# Mutating a helical minibinder against ribosome-binding factor A

The target is ribosome-binding factor A from the Parcubacteria group, possibly a single domain of it. All structures and binding outcomes here are computed, and none are measured.

Target sequence: MSFRIKQINEQLRNDLAMLISEVAPFKDGLITITNVKTSPDLKNAKIYISVIPENHTGSALKVLRKNIKLLTSELRQKVHMKYIPRLSFHMDEKIKYMNEIDDVLRKIEKEDGRDNEENPSQDKKNG

Starting design: MMYFSEKQLEKFMKIFKKELKKAKKSERRDIFRYAYYILKENAGDLSDEEIKNLLKNAYLKLKKEQ

Co-folded model of the target and the binder:
């Protein structure tokens, strides 16, 4: 990836994150940008989003797409770029590969199982 | 890179706690993995261990409140 494309991706990510909260507010969650990919000819940019809660991703995409002309217009005014790539919003599909949190999950699951078994044992001693 | 403002991180953690509170045990893994990914991509100034501790501590607080 060229240095210029990296700069454009970074600029878009920062400015769009602010603009989305300002001009396309989403009351049912938080829209986050997790990746930006600008085409080599600088004409198109894919904006990958993740939404918390995850089950509101579809409605968040609808809101962003409905407001894409407004978002583009506000972006053009905010960034002093002569030409802004054409934006498209996409669901980020790569979250399933994040296994690094599994050590925390194993600890949580072990504690939950131990607590449940210990509670019934305490009640038995009352006899 | 740190793309989250303090307010966005606060809102993220609030929603994460809410989702975790209503989740079945079988749903927790996906909720944790999803949150971890979002924080890795948006809160890059936080170390891996800090991210893990934020998520773990949120769960432990909910468990004590229940």
């Amino acid at each position: 990836m060229s240095f210029r494309i990296k700069q454009i991706n970074e600029q878009l990510r920062n400015d769009l994150a602010m603009l989305i909260s300002e001009v396309a507010p989403f009351k049912d969650g938080l829209i986050t940008i997790t990746n930006v990919k600008t085409s080599p000819d600088l004409k198109n940019a894919k904006i990958y989003i993740s939404v918390i809660p995850e089950n509101h991703t579809g409605s968040a995409l609808k809101v962003l797409r409905k407001n894409i002309k407004l978002l583009t217009s506000e972006l053009r005014q905010k960034v002093h770029m002569k030409y802004i790539p054409r934006l498209s919003f996409h669901m980020d599909e790569k979250i399933k590969y994040m296994n690094e949190i599994d050590d925390v999950l194993r600890k949580i699951e072990k504690e939950d199982g131990r607590d449940n078994e210990e509670n019934p044992s305490q009640d038995k001693k009352n006899g | 890179m740190m793309y989250f403002s303090e307010k966005q991180l606060e809102k993220f953690m609030k929603i994460f706690k809410k989702e975790l509170k209503k989740a079945k045990k079988s749903e927790r893994r996906d909720i944790f993995r999803y949150a971890y990914y979002i924080l890795k991509e948006n809160a890059g100034d936080l170390s891996d261990e800090e991210i893990k501790n934020l998520l773990k501590n949120a769960y432990l607080k909910l468990k004590k409140e229940q």

The 66-residue binder has three helices. Its N-terminal loop lays Y3 against target E10, R13 and N14, while F12 and I15 of helix 1 cover target L30 and I52. Helix 2 sets Y34, Y37, I38, E41 and N42 against the target's strands and turns F32, R33 and Y36 toward the helix around target I101. Helix 3 follows that same acidic helix, with binder K52 pairing with target D103 and binder K63 with target D112 and D115.

This is the first working design. Mutations always refer to the binder and carry forward only when a trial improves the prediction.

## Trial 1: R28H/E41D

Versus the working design, R28H/E41D is probably a far weaker binder. It cannot be placed reliably, so its contacts are unknown. Histidine likely forfeits the salt bridge from binder R28 to target D112, and the shorter aspartate may not reach target T34 as binder E41 does. Both are dropped.

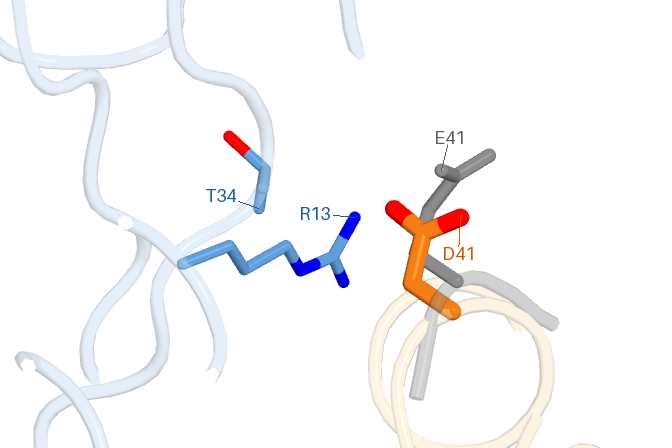
E41D near target R13 and T34, with the old side chain in gray, the new one in orange and target residues in blue. In every panel, a dashed line is a polar contact in that particular model; only those that persist from model to model count as bonds in the text.

## Trial 2: M1S/K63R

Predicted binding is essentially unchanged for M1S/K63R. Serine only grazes target E10, where methionine packed. Arginine keeps the salt bridge to target D112 but not D115, and binder R28 loses its own bridge to D112. These peripheral contacts appear to have some slack. The working design stays.

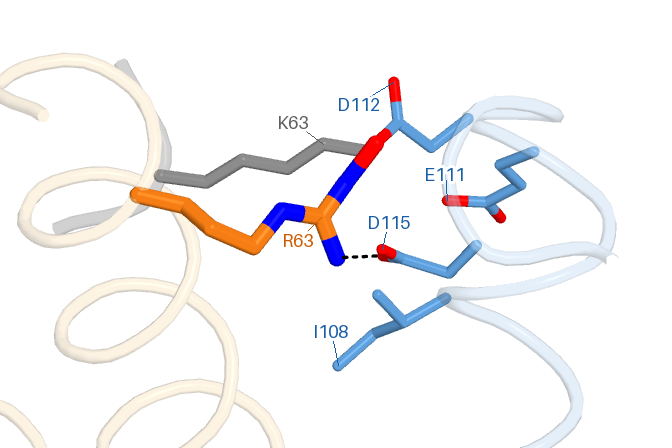
K63R beside target I108, E111, D112 and D115.

## Trial 3: Y36H/K52M

Y36H/K52M is a weaker predicted hit than the working design. Histidine retains target I101 but loses M98 and E100. Methionine stays against target V104, without lysine's salt bridge to D103 or hydrogen bond to the E100 backbone. Binder R28 and Y59 also lose their bonds to target D112. The losses plausibly add up, and the pair is discarded.

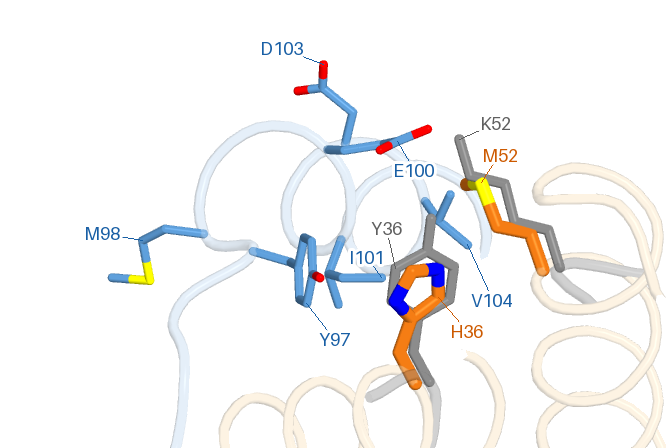
K52M and Y36H with target M98, E100, I101, D103 and V104.

## Trial 4: F32V/L55F

With F32V/L55F in place, the target is predicted to be engaged about as well as before. Valine holds target L105 but gives up I101 and I108, and binder F55 finds no lasting contact. Among other shifts, binder R29 and K56 gain salt bridges to target E109 and E111, which may offset the lost packing. Neither mutation is kept.

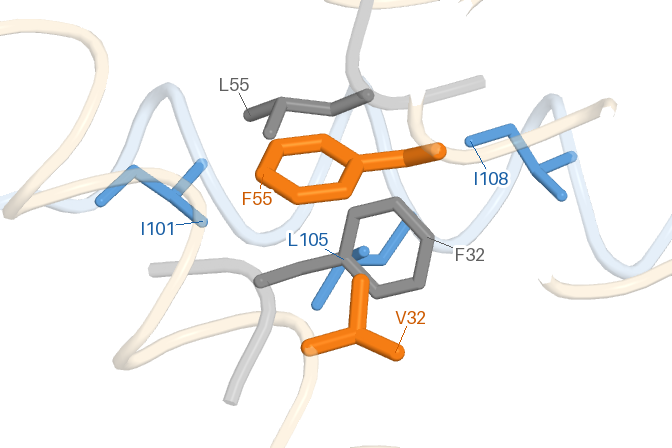
F32V and L55F with target I101, L105 and I108.

## Trial 5: F4H/R33L/E41D

Compared with the working design, F4H/R33L/E41D is expected to bind far more weakly. No trustworthy pose emerges. Beforehand, binder F4 and E41 rest on target T32 and T34, and binder R33 bonds to target N99 and D102. Leucine cannot supply those polar bonds, but any of the three mutations could be responsible. All are dropped.

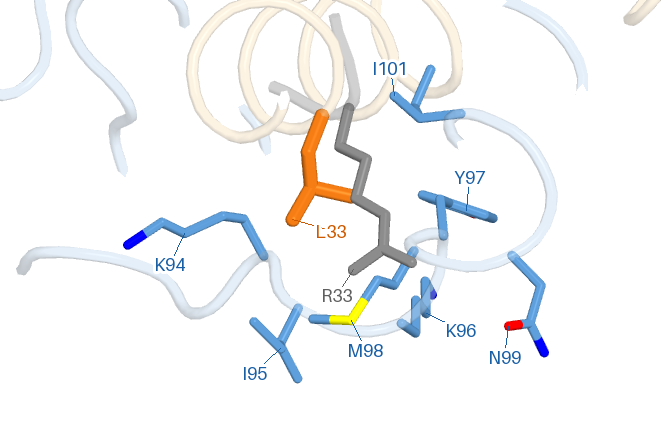
R33L near target I95, M98, N99 and I101.

## Trial 6: M1A/I38T/K63R

The predicted change for M1A/I38T/K63R is a decrease in binding. Alanine leaves target E10, and arginine now only brushes target D112. Threonine keeps target T32 and trades packing against S50 for a hydrogen bond. Since similar changes at binder positions 1 and 63 are tolerated in trial 2, I38T is a plausible suspect, though not isolated. The set is discarded.

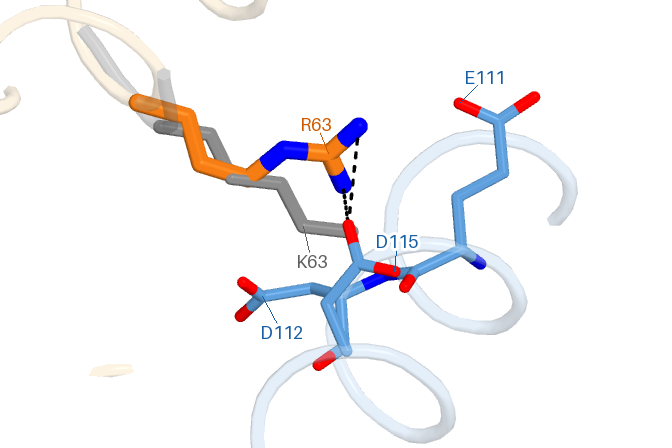
K63R near target E111, D112 and D115, with the old binder laid onto the new pose.

## Trial 7: K11M/E41V/N42D

K11M/E41V/N42D models as a weaker hit. The three positions lose their hydrogen bonds to the target's G29 backbone, R13 and the I33 backbone, respectively, and now contact target L30, T32 and T34. Binder Y3 also loses much of its hold. New contacts, including an aspartate hydrogen bond to target T32, apparently do not compensate. The working design stands.

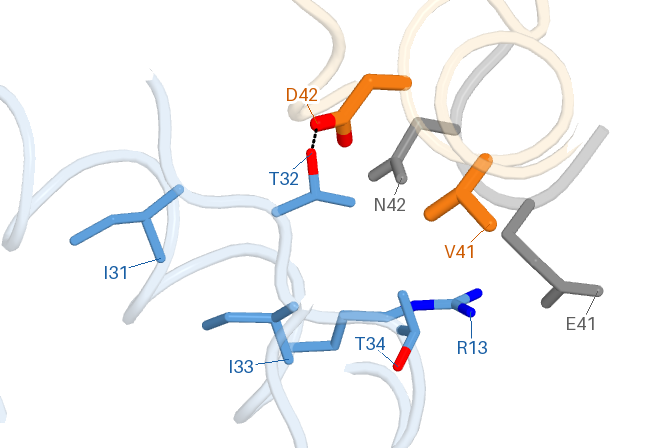
E41V and N42D with target R13, T32, I33 and T34.

## Trial 8: F32Y/R33Q

With F32Y/R33Q, modelled engagement roughly matches the working design. Tyrosine preserves the ring's packing against target I101, L105 and I108. Glutamine gives up the salt bridge to target D102 but lies against I95, Y97, M98 and I101 and hydrogen-bonds to the M98 backbone. This looks like an even trade and is not adopted.

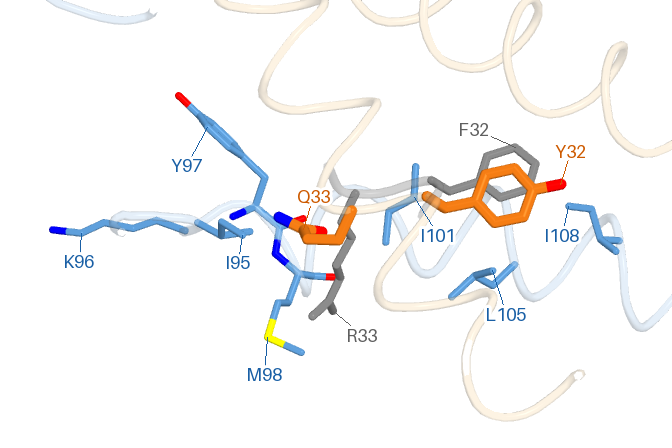
R33Q and F32Y with target I95, Y97, M98, I101, L105 and I108.

## Trial 9: F12Y/L60R/K63Y

Against the working design, F12Y/L60R/K63Y is predicted to be much the weaker binder. Its placement is uncertain. F12Y adds a hydroxyl by the nonpolar target L30 and I52, K63Y removes the charge that pairs with target D112 and D115, and L60R alters a residue barely reaching target E111. Their effects cannot be separated, and none is kept.

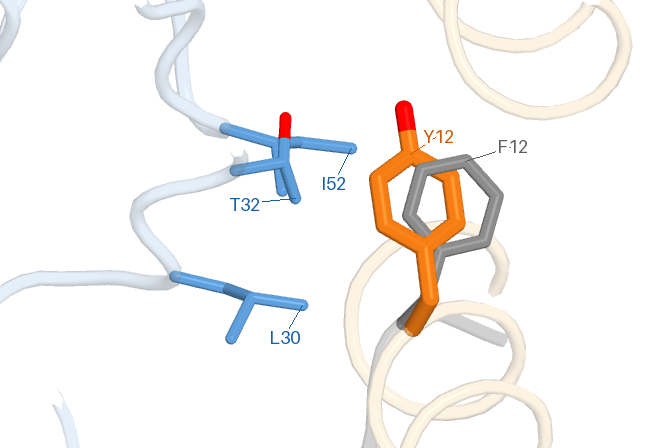
F12Y beside target L30, T32 and I52.

## Trial 10: F32V/K52N

Computed binding shows no real change for F32V/K52N. Valine again contacts only target L105, and asparagine keeps target V104 without lysine's polar bonds. Binder R33 picks up target I95 and binder Y36 reaches target V104, perhaps compensating. Neither the large ring nor the lysine seems indispensable, but the working design stays.

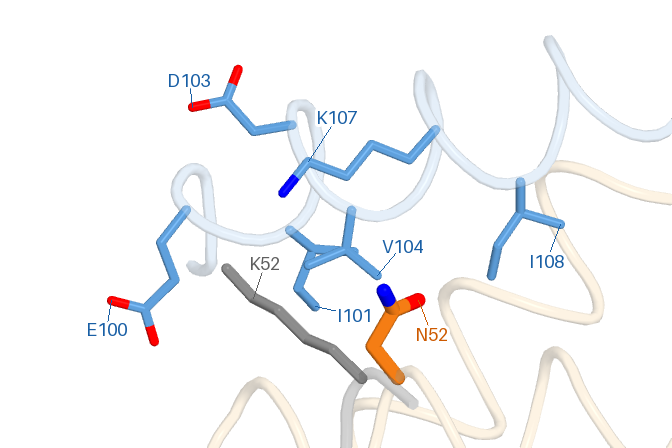
K52N with target E100, I101, D103 and V104.

## Trial 11: Y3T/K63M

The Y3T/K63M binder is a weaker hit in the prediction. Neither new side chain settles on the target. Threonine lacks the broad ring that covered target E10, R13 and N14, and methionine cannot form salt bridges with target D112 and D115. A new bridge from binder E41 to target R13 seems insufficient. Both mutations are dropped.

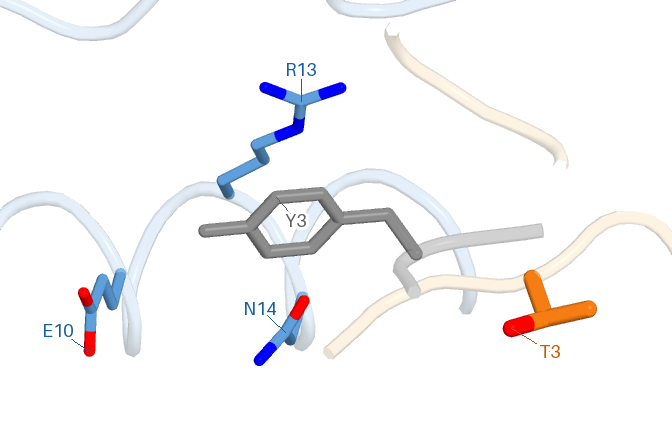
Y3T beside target E10, R13 and N14.

## Trial 12: R29E/Y34H/Y36F

With R29E/Y34H/Y36F, the target is expected to be held about equally well. Glutamate still rests on target L105, and phenylalanine still covers target M98, E100 and I101. Histidine packs less widely than tyrosine but preserves the hydrogen bond to the target's V51 backbone. That continuity may explain the tie. Nothing carries forward.

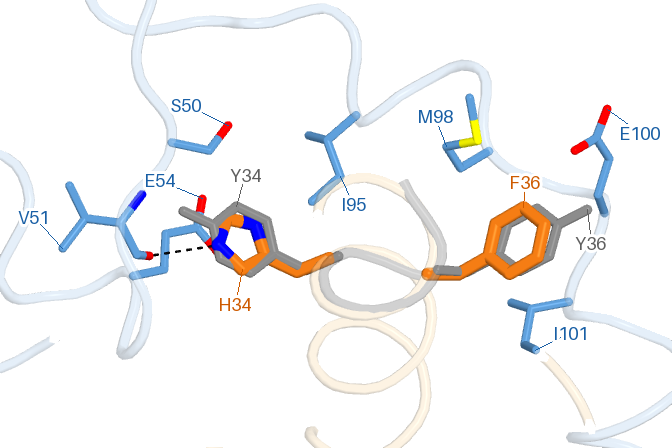
Y34H and Y36F with target V51, E54, I95, M98, E100 and I101.

## Trial 13: R28W/Y37L

Versus the working design, R28W/Y37L is predicted to bind far more weakly, and it has no dependable pose. Binder Y37 normally sits among target T34, D92, I95 and M98 and hydrogen-bonds to D92, which leucine's side chain cannot do. Binder R28 loses its salt bridge without evident cost in trials 2 and 4, so Y37L is the likelier cause, although tryptophan's bulk could contribute. Both are discarded.

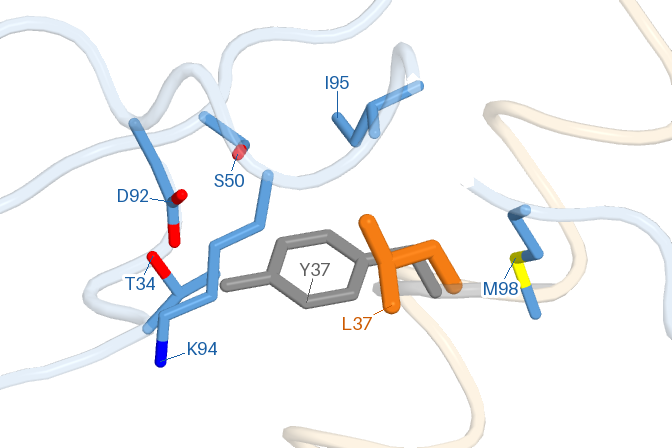
Y37L among target T34, D92, I95 and M98.

## Trial 14: E19R/L55A

Predicted binding decreases for E19R/L55A. Arginine still meets target P53, and alanine loses only a glancing contact with target I101, so the direct contacts explain little. Elsewhere, binder F32 loses target I101 and binder Y36 loses target M98, suggesting that binder L55 may help support helix 2. The pair is dropped.

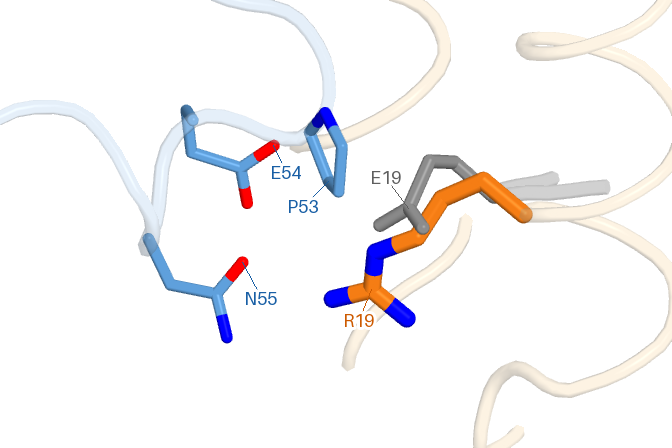
E19R beside target P53, E54 and N55.

## Trial 15: Y3R/I15F/R33T

Y3R/I15F/R33T is a far weaker computed hit, with no well-defined complex. Y3R puts a positive charge near target R13, I15F may crowd the patch at target G29, L30, I52 and P53, and R33T removes the charge that pairs with target D102. These explanations rest on the old contacts alone. The working design is unchanged.

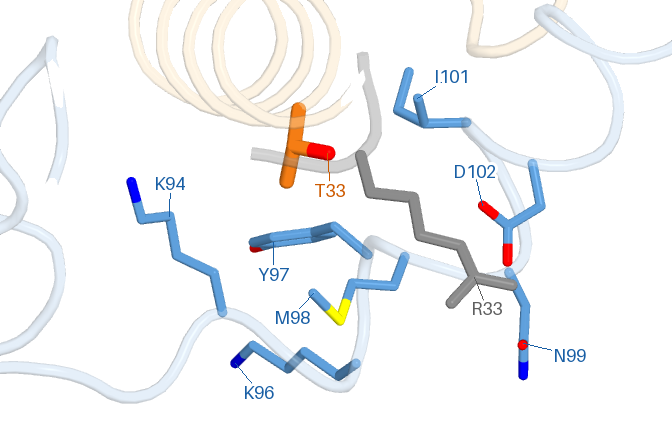
R33T near target M98, N99, I101 and D102.

## Trial 16: Y3Q/R33L

With Y3Q/R33L, predicted engagement is far worse, and the binder again cannot be positioned with confidence. It lacks both the ring that lay against target E10, R13 and N14 and the arginine that bonded to target N99 and D102. Weakening both regions together may be too much. Neither mutation is retained.

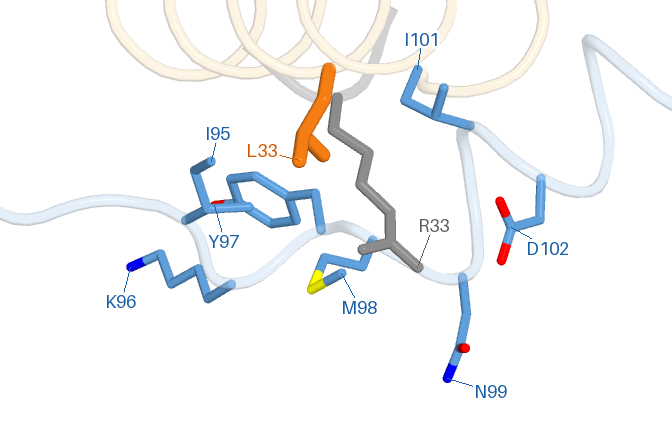
R33L with target Y97, M98, N99, I101 and D102.

## Trial 17: K11R/E19D/Y34H

Versus the working design, K11R/E19D/Y34H is predicted to be the stronger binder. Arginine keeps the hydrogen bond to the target's G29 backbone, and aspartate stays on target P53. Histidine packs less widely but holds the target's V51 backbone and adds a hydrogen bond to K94. Binder F16 now reaches target I52, while binder Y36 and Y37 leave target M98.

The smaller ring may let helix 1 settle better, but Y34H also appears in the tie of trial 12, so the gain belongs to the combination. All three mutations enter the working design.

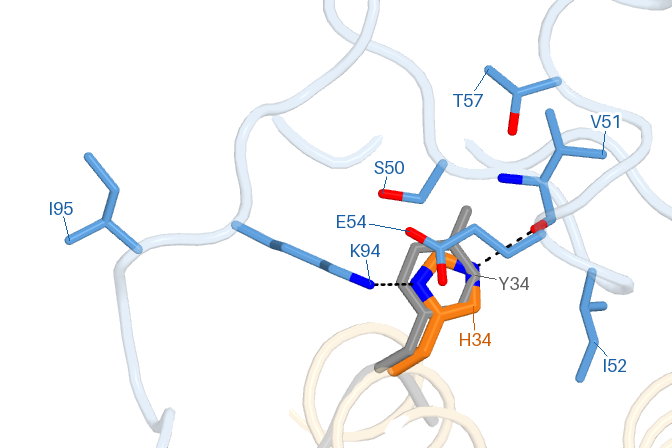
Y34H with target S50, V51, I52, E54, K94 and I95.

## Trial 18: K40R/D48K

The predicted change for K40R/D48K is an increase in binding over the new working design. Arginine stays against target Y97 and adds a salt bridge to E100. D48K replaces a negative charge close to target E100 with a lysine that only skims it. Binder E41 also gains a bridge to target K96. Better charge matching is a likely explanation, though neither mutation is tested alone. Both carry forward.

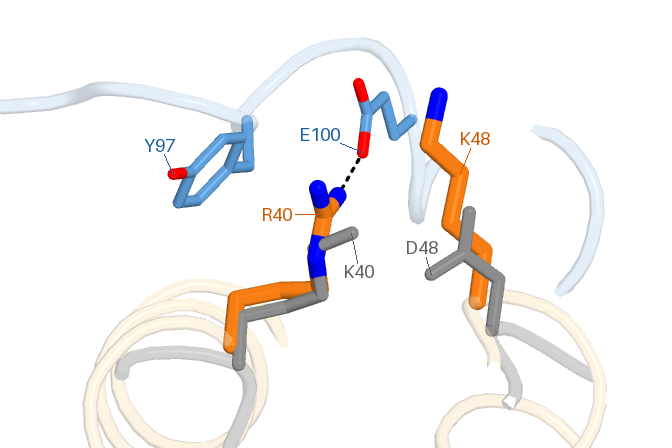
K40R and D48K with target Y97 and E100.

## Trial 19: K18E/E41V/K48D

K18E/E41V/K48D is a far weaker predicted hit than the working design. Valine keeps the contacts with target R13 and T34 but loses glutamate's salt bridge to K96 and its packing and hydrogen bond with Y97. Binder Y3 and Y37 also lose some packing. Neither binder E18 nor D48 makes lasting contact, though their negative charge may suit this acidic site poorly. The set is discarded.

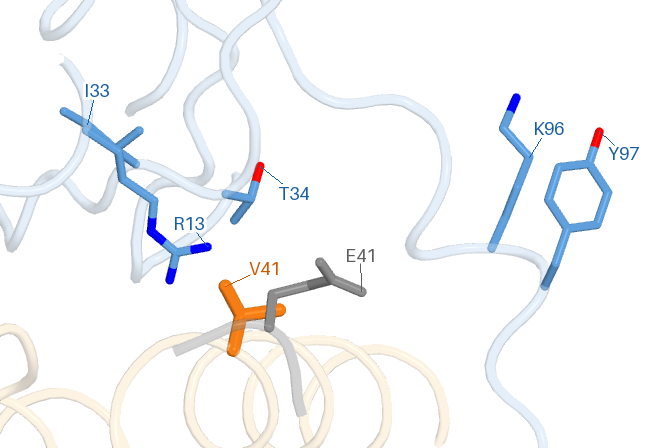
E41V with target R13, T34, K96 and Y97.

## The final design

The best design comes from trial 18 and carries K11R/E19D/Y34H/K40R/D48K. It is predicted to bind far better than the start, and its interface is modelled with confidence.

Final sequence: MMYFSEKQLERFMKIFKKDLKKAKKSERRDIFRHAYYILRENAGDLSKEEIKNLLKNAYLKLKKEQ

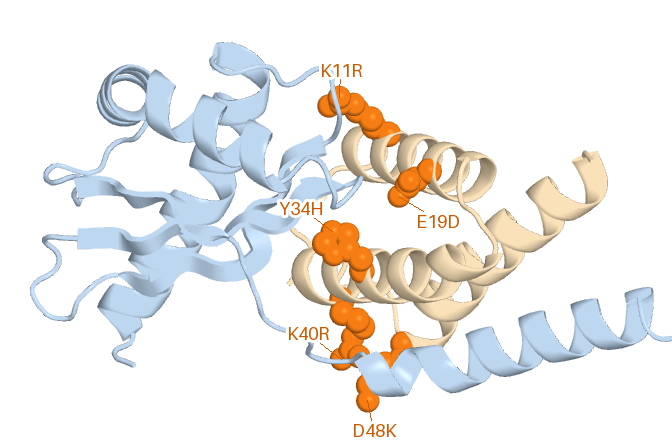
The final complex, with the target in pale blue, the binder in pale orange and the side chains changed from the start as orange spheres.

## What this target wants from a binder

Every trial combines mutations, so preferences at single positions are inferences. Over the target's strands and neighbouring loops, the predictions favor nonpolar packing from binder F4, F12, I15, F16 and I38, supported by hydrogen bonds to the target backbone from binder positions 11, 34 and 42. Histidine or tyrosine can serve at 34. They also favor tyrosine at binder position 37, where it packs and bonds to target D92, and at position 3, against target R13 and N14.

Along the target's acidic helix, the predictions favor positive partners, with binder R40 and K48 near target E100 and binder R33 at target D102. Glutamine is tolerated at 33. Binder position 41 instead suits glutamate, whose length and charge let it pair with target K96 and hydrogen-bond to Y97. There is more freedom at binder position 32, where valine and tyrosine both appear in ties, as do phenylalanine at 36 and asparagine at 52.

The predictions argue against replacing binder Y3 or Y37, shortening E41 to aspartate or valine, putting leucine or threonine at 33, disturbing the nonpolar F12, I15 and I38, or placing negative charge beside target E100.